The antibody Fv examined here covered a β-sheet face of the iron donor protein CyaY from Myxococcia, together with adjoining loops and a short helical segment. On this surface, an exposed tryptophan and several aliphatic side chains lay among polar and charged residues. All structures and binding changes described were predicted by a computational model, and none was observed experimentally.

CyaY sequence: MEEKVYRQLVDQAFARIDAAFEDADPDLAESALSQGTLTVTFNNRLRLIISPQTPVRQIWVAFRDRAWHLDHQADTGSWVDDRGQGVELYRLVEQLAHEQAGLQIRV

Starting Fv: VH: EVQLVESGGGLVQPGGSLRLSCATSGYTVSTYDSHWMRQAPGKGLEWVAGIHDDYEIISYADSVKGRFTISVDKSKNTLYLQMNSLRAEDTAVYYCARGLSPNGNPFGYGLDVWGQGTLVTVSS VL: DIQMTQSPSSLSASVGDRVTITCRASQDIKKFLNWYQQKPGKAPKLLIYYASTLQSGVPSRFSGSGSGTDYTLTISSLQPEDFATYYCQQNYDLRLTFGAGTKVEIK

Here is the predicted structure of the unmutated complex.
Amino acid sequence: MEEKVYRQLVDQAFARIDAAFEDADPDLAESALSQGTLTVTFNNRLRLIISPQTPVRQIWVAFRDRAWHLDHQADTGSWVDDRGQGVELYRLVEQLAHEQAGLQIRV
Amino acid sequence: EVQLVESGGGLVQPGGSLRLSCATSGYTVSTYDSHWMRQAPGKGLEWVAGIHDDYEIISYADSVKGRFTISVDKSKNTLYLQMNSLRAEDTAVYYCARGLSPNGNPFGYGLDVWGQGTLVTVSS
Amino acid sequence: DIQMTQSPSSLSASVGDRVTITCRASQDIKKFLNWYQQKPGKAPKLLIYYASTLQSGVPSRFSGSGSGTDYTLTISSLQPEDFATYYCQQNYDLRLTFGAGTKVEIK
Repeated sequence: MEEKVYRQLVDQAFARIDAAFEDADPDLAESALSQGTLTVTFNNRLRLIISPQTPVRQIWVAFRDRAWHLDHQADTGSWVDDRGQGVELYRLVEQLAHEQAGLQIRV
Repeated sequence: EVQLVESGGGLVQPGGSLRLSCATSGYTVSTYDSHWMRQAPGKGLEWVAGIHDDYEIISYADSVKGRFTISVDKSKNTLYLQMNSLRAEDTAVYYCARGLSPNGNPFGYGLDVWGQGTLVTVSS
Repeated sequence: DIQMTQSPSSLSASVGDRVTITCRASQDIKKFLNWYQQKPGKAPKLLIYYASTLQSGVPSRFSGSGSGTDYTLTISSLQPEDFATYYCQQNYDLRLTFGAGTKVEIK
């Protein structure tokens, strides 16, 4: 995958996630994009970290003691973990927002 | 310059507790990855715990999970390892080290600066 | 956890020899592999990161290569100060793991 295409796909994914939190109750969770890293801060002060991992053309996601390396799936437009555990970016964001803040969002 | 200095090692009985400190200077500890490694006498390196304080990313080796707690005090620019329920197999030189991942993303950088180590001996 | 299998556990070599140390990961680590040198009574020193990038101040006789699961540290012409123990370490995962080490001794 060319780096320019990769960056476009990442920008689209980050914009999609950021937009989902703009419509959400900011007392429960807020997103912020800074220096290429998208951070979601929940009302319990825990943070979901979403960052490009350009050398391997992946999105890196970390929360507390877990991290995921996500590959783009061109046929679905999804980002799926490279360990075959079925973890998908947008569903993971929805799940963590609900678990950590009780927030019901659609990404 | 960037420096890491461990302290707090010593002799402790099995089941006891000890807190290690890693005083850092020349950078802001909360914005980088910080790690504790240990090395038993005559043995290899073992990773113990890691923290990115600003992002609250914390992880532990299975051998210490539930017994050890890694933490950062931002005001003192100091990394800690609280060790509880110590066992003989915890006897080692403990090192702190910095990883270069200021955004919480470990873009393939190694542990570039290490302390000189502090000895923990768990013995009756 | 990602297991790192390092070989050999020890080797004997003469000054001027070419030395090769290997490290195998239990899964693809995407070149997130580092090499360290440790002398007795001293802290480890970073030699190589991201499989092949030389750390500042490290002599050019050290080189790293590999991808996927298989990685190599090479010393092209062994010098007296290179007698030490060498460790590989992966940082693809949050939970770091080291190889068991390779002791390089004078023949």

Residues were numbered sequentially along each chain, with binder residues prefixed VH or VL and target residues left unprefixed. In the starting complex, CDR-H2 lay against the sheet: VH D54 and VH I58 made backbone hydrogen bonds with R47 and R64, while VH Y55 and VH I57 rested on I49 and A62. CDR-H3 covered W60. VL F32 and VL Y50 met the region from Q53 to V56, and CDR-L3 engaged D65 to A67, H69, D82 and R83.

The first variant combined VH E56->Q in CDR-H2 with VH G104->N in CDR-H3. The glutamate had only grazed R45, L46 and R64, and the glycine had made marginal contact with W60. This variant ranked better than the starting design and became the current lead. VH N104 formed a hydrogen bond to Q35, and VH P106 and VH F107 settled against S51, whereas VH Q56 merely brushed R64. A closer fit of CDR-H3 was a plausible cause, although neither edit was tested alone.

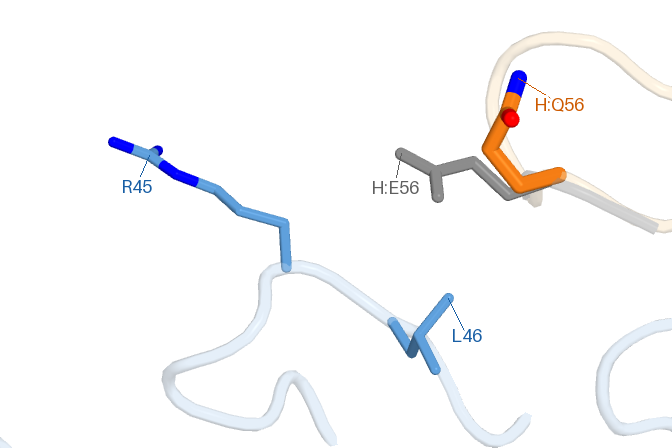
VH E56->Q beside target R45 and L46, with the old side chain in gray, the new one in orange and target residues in blue. Each close-up shows one of several predicted models, with close polar atoms joined by dashes; the discussion ignores those that don't recur across predictions.

VH N104->D was next paired with VH L111->M, both in CDR-H3. The asparagine had bonded to Q35, while the leucine had no persistent target contact. Predicted binding was weaker than for the current lead. Neither new residue engaged CyaY, and although VH N105 gained contacts with S51, P52 and W60, VH P106 left S51 and VH F107 left both S51 and W60. An aspartate side chain cannot donate a hydrogen bond as an amide can, which may have released Q35 and shifted the loop.

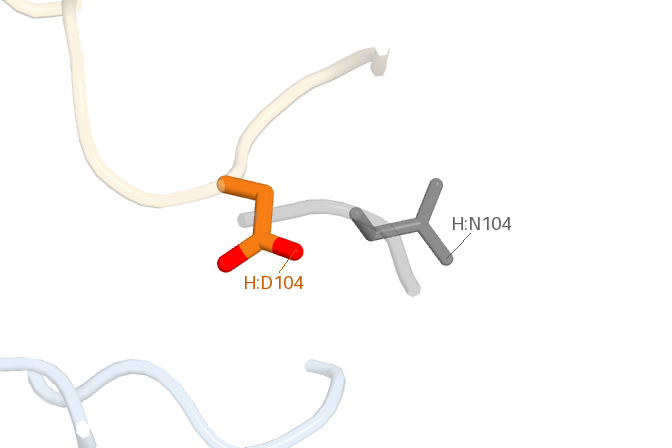
VH N104->D, with the old binder superimposed on the new pose and no target residue near enough to draw.

Another variant carried VH D54->E and VL Y50->V. The aspartate had made a backbone hydrogen bond to R47, and the CDR-L2 tyrosine had lain against P55. The pair was inferior by the score. VH E54 retained the backbone bond, but VL V50 did not reach the target, and VL K30 lost its contact with V56. Aromatic rings stack well on proline, so removal of the tyrosine offered the likelier explanation.

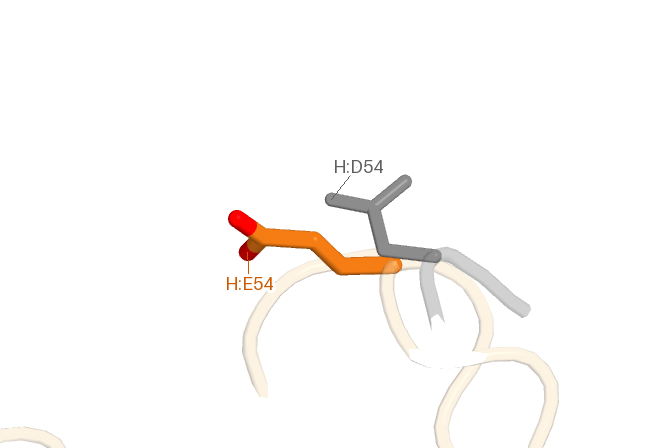
VH D54->E, with no target residue close enough to be shown.

The edits VH I58->K and VL K30->S replaced an isoleucine whose main chain bonded to that of R64 and a CDR-L1 lysine that leaned on V56. The result was a far poorer predicted binder than the current lead. The main-chain bond survived, while VL S30 only skimmed V56. A new positive charge near R64 may have added to the cost of the lost packing, but the contacts alone did not account for so large a drop.

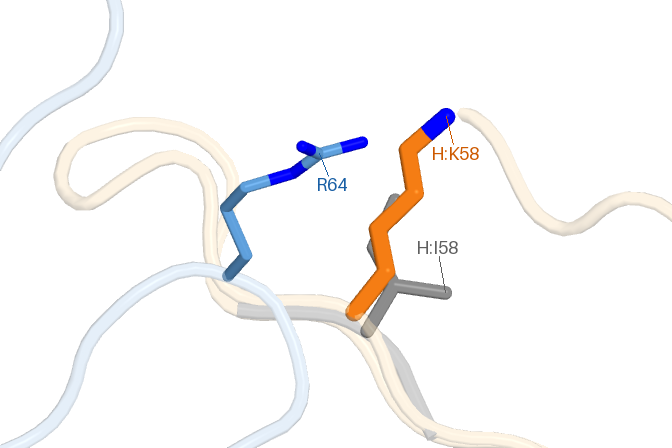
VH I58->K next to target R64.

Within CDR-L1, VL K30->Y was combined with VL F32->S. The lysine had touched V56, and the phenylalanine had fitted against Q53, V56 and W60. The modelled interaction got much weaker. VL Y30 lay against D82, and VL S32 kept only a trace of contact with W60. New contacts arose elsewhere, but the bond from VH I58 to R64 and the CDR-H3 packing against S51 disappeared. Serine was probably too small and polar to fill the space between V56 and W60.

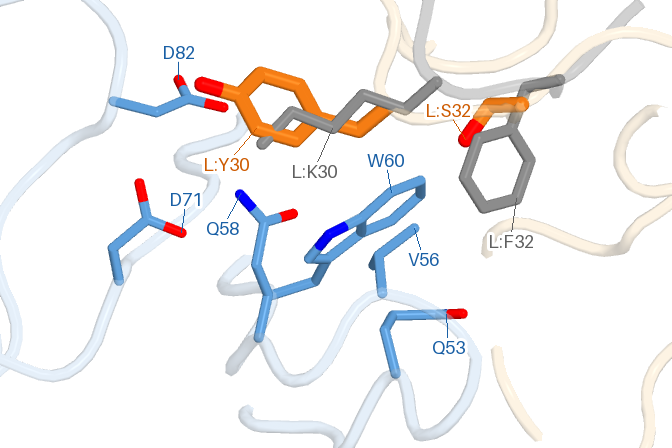
VL K30->Y and VL F32->S, with target residues including Q53, V56, W60 and D82.

VH Y55->T and VL D93->L altered a CDR-H2 residue resting on I49 and a CDR-L3 residue salt-bridged to R83. This combination ranked far worse. Both replacements still touched the same partners, but leucine could not pair with the charge of R83. VH N105 also lost a hydrogen bond to Q53, and VH P106 moved off S51. The missing salt bridge and the smaller side chain over I49 could both have contributed.

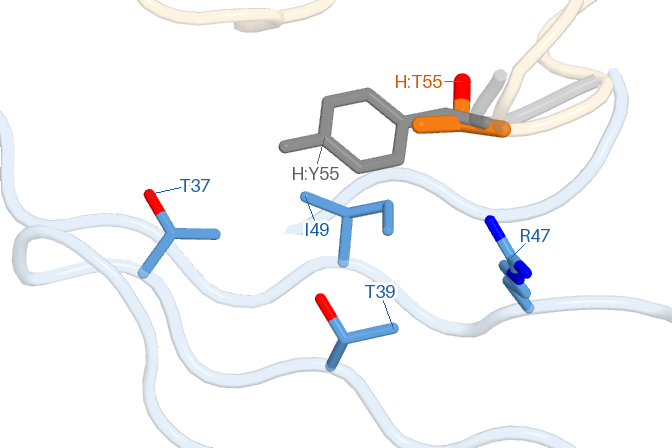
VH Y55->T among target T37, T39, R47 and I49.

The adjacent edits VL R95->T and VL L96->W changed CDR-L3 residues that had no lasting contact with CyaY. Predicted binding was stronger, and both edits were carried into the current lead. The new residues likewise stayed off the target. In CDR-H2, however, VH Y55 reached T37, and VH Q56 bonded to the R45 backbone and rested against L46, while in CDR-L1 VL F32 lost contact with Q53. The benefit appeared indirect, perhaps arising from altered packing between VH and VL.

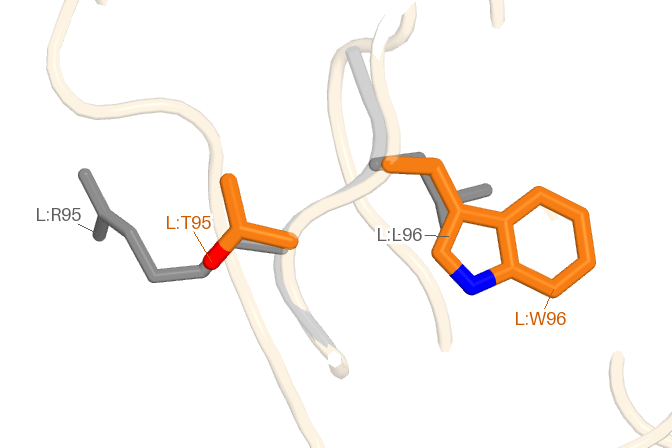
VL R95->T and VL L96->W, with no target residue within drawing range.

VH D33->N in CDR-H1 and VH G99->A at the base of CDR-H3 also involved residues without steady target contacts. The variant was superior by the score and replaced the current lead. Neither new side chain engaged CyaY, and the only gain was renewed contact between VL F32 and Q53. Removing a charge or stiffening a flexible backbone might have steadied the loops, but the contacts left the cause unresolved.

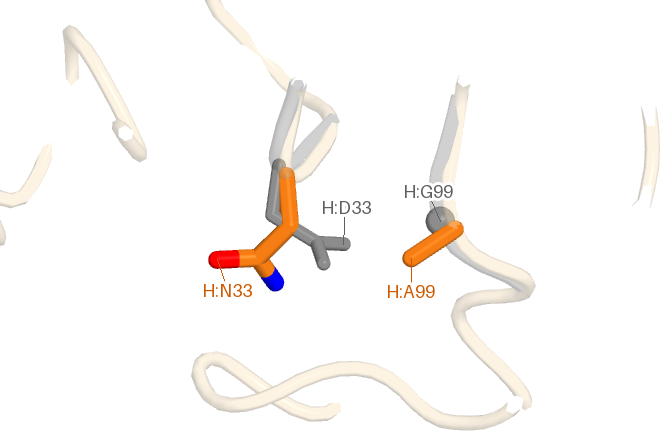
VH D33->N and VH G99->A, with no target residue near enough to appear.

On this background, VH Y55->D was tested with VL F32->Y. The original tyrosine had covered T37 and I49, and the phenylalanine had contacted Q53, V56 and W60. Predicted binding became far weaker. VL Y32 kept V56 and W60 and hydrogen-bonded to Q53, but VH D55 retained only I49. VH Q56 lost a bond to the R47 backbone, and VH N104 parted from Q35. Since the VL ring was preserved, a short, charged side chain against hydrophobic I49 seemed the more probable liability.

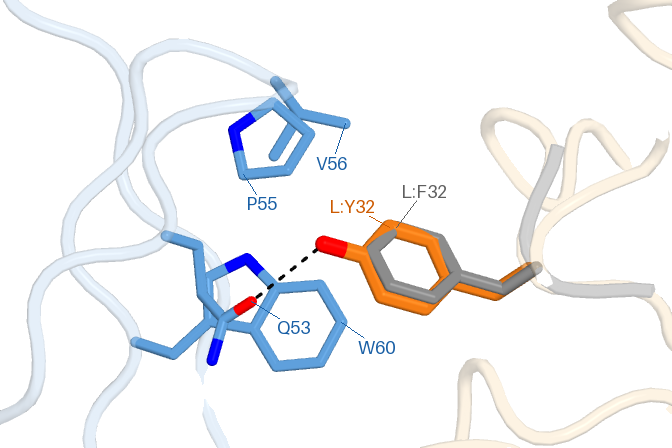
VL F32->Y with target Q53, P55, V56 and W60.

VH F107->L and VL L94->F exchanged aromatic and aliphatic side chains between CDR-H3 and CDR-L3. The phenylalanine had spanned W60 and A62, and the leucine had lain along D65, R66 and A67. The variant ranked far worse than the current lead. VH L107 held only W60, and VL F94 touched R64, D65 and A67. In CDR-H2, VH Y55 left T37 and VH Q56 lost its bonds to the target backbone, suggesting that the altered shapes had disturbed the seating of the Fv.

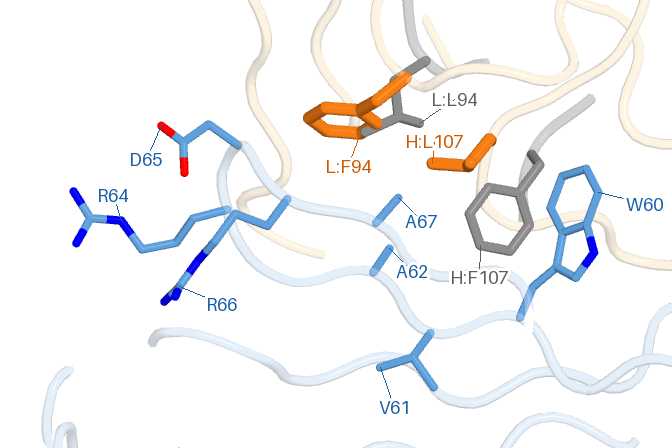
VL L94->F and VH F107->L, with target W60 to A62 and R64 to A67.

VH Q56->N was then combined with VH F107->M. The glutamine had bonded to the backbone of R45 and R47 while lying against L46 and R47, and the phenylalanine had covered W60 and A62. By the score, this variant was far inferior. VH N56 only grazed L46 and R64, VH M107 kept W60 without A62, and contacts from VH Y55 to T37 and VH N104 to Q35 lapsed. Asparagine was probably too short to reach the strand, and flexible methionine may have been a poor substitute for a flat ring.

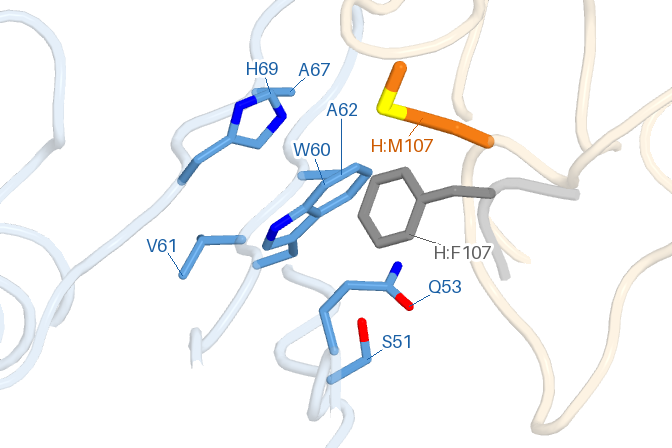
VH F107->M, with target residues including S51, W60, A62 and A67.

A further variant introduced VL F32->V and VL Y92->R. The phenylalanine had adjoined Q53, V56 and W60, while the CDR-L3 tyrosine had nestled against W60, H69 and R83 and hydrogen-bonded to H69 and D82. The modelled interaction weakened greatly. VL V32 reached only W60. VL R92 still bonded to H69 and took over a salt bridge to D82 from VL K30, but it left W60 and brought a positive charge close to R83. Charge repulsion and reduced aromatic packing were both likely costs.

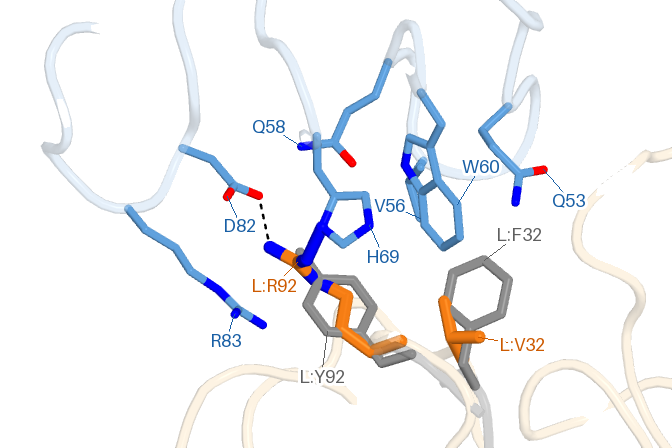
VL Y92->R and VL F32->V, with target residues including V56, W60, H69, D82 and R83.

In CDR-H3, VH N105->Q and VH F107->D replaced a hydrogen-bond partner of Q53 and the ring over W60 and A62. These edits produced a much poorer predicted binder. VH Q105 made only glancing contact with S51, P52 and Q53. VH D107 bonded to Q53 and touched W60 but not A62, and CDR-H2 lost contacts with T37 and R47. The new hydrogen bond presumably could not offset placing a carboxylate on a nonpolar patch.

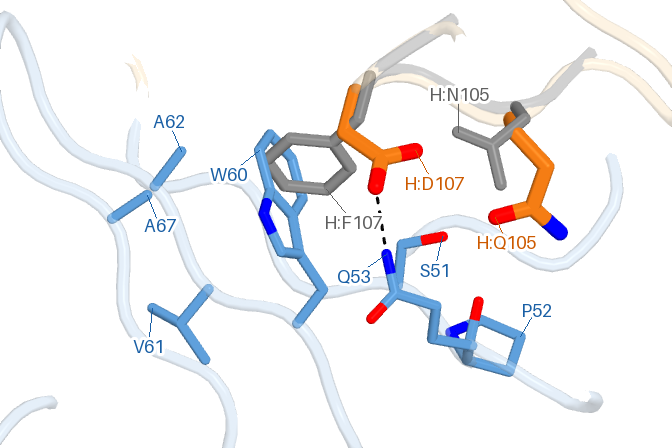
VH F107->D and VH N105->Q, with target residues including S51, Q53, W60 and A62.

VL Y50->H was paired with VL L94->F, at positions that had contacted P55 and the stretch from D65 to A67, respectively. This variant ranked worse than the current lead. VL H50 scarcely reached P55, whereas VL F94 kept the partners of the leucine. VL F32 lost Q53, and VL Y92 lost R83. Reduced coverage of P55 again fitted the result, although a cost from the bulkier VL F94 could not be excluded.

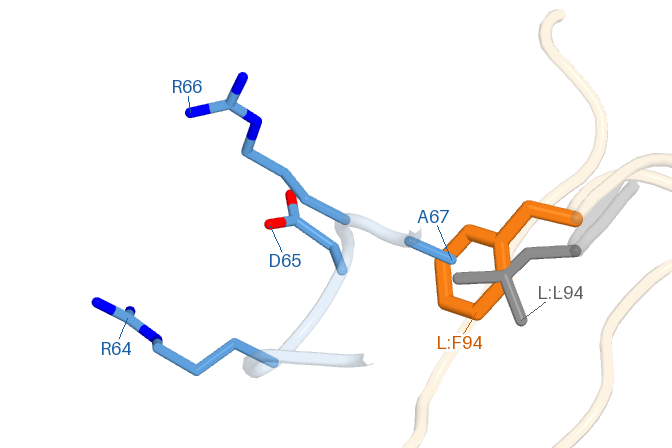
VL L94->F alongside target R64, D65, R66 and A67.

VH D54->R and VL Y50->N changed the residues that had provided a backbone bond to R47 and the ring against P55. Predicted binding was far weaker. VH R54 kept the backbone bond, but VL N50 made no stable contact, and VH Q56 lost its bonds to R45 and R47. Beyond the uncovering of P55, an added positive charge near these target arginines may have displaced CDR-H2.

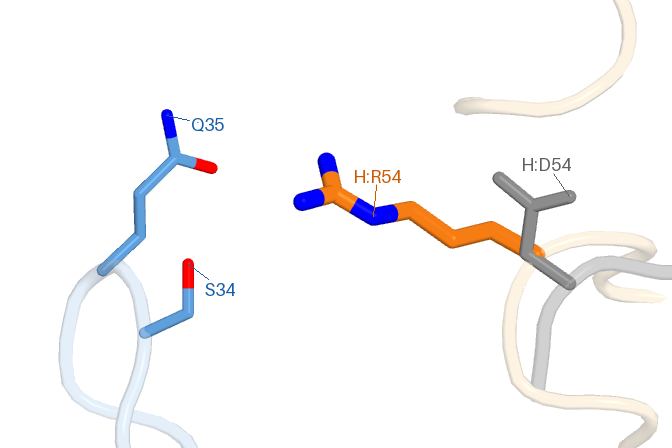
VH D54->R with target S34 and Q35.

The best design overall was the lead that carried VH D33->N, VH E56->Q, VH G99->A, VH G104->N, VL R95->T and VL L96->W. It ranked far better than the starting Fv, and its interface was predicted with confidence.

Final Fv: VH: EVQLVESGGGLVQPGGSLRLSCATSGYTVSTYNSHWMRQAPGKGLEWVAGIHDDYQIISYADSVKGRFTISVDKSKNTLYLQMNSLRAEDTAVYYCARALSPNNNPFGYGLDVWGQGTLVTVSS VL: DIQMTQSPSSLSASVGDRVTITCRASQDIKKFLNWYQQKPGKAPKLLIYYASTLQSGVPSRFSGSGSGTDYTLTISSLQPEDFATYYCQQNYDLTWTFGAGTKVEIK

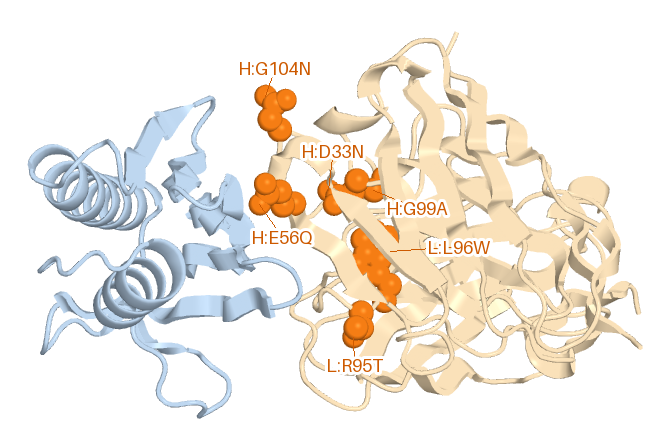
The whole final complex, with CyaY in pale blue, the Fv in pale orange and side chains that differ from the start as orange spheres.

Because edits came in pairs, preferences at single positions remained inferences. The predictions favored aromatic coverage of the region around W60, with VH F107 spanning W60 and A62, VL F32 against V56 and W60, VL Y92 linking W60 to H69 and D82, and VL Y50 on P55. Across the sheet, they favored VH Y55 over T37 and I49, a glutamine at VH 56 long enough to reach the R45 and R47 backbone, and retention of the backbone bonds at VH 54 and VH 58. At the margins, the preferred residues were neutral amides at VH 104 and VH 105 facing Q35 and Q53, leucine at VL 94, and complementary charges, with VL K30 opposite D82 and VL D93 opposite R83. Edits just outside the contact surface also improved predicted binding. The changes to avoid were shrinking the interface aromatics, placing carboxylates against I49 or W60, and adding positive charge near the arginines of CyaY.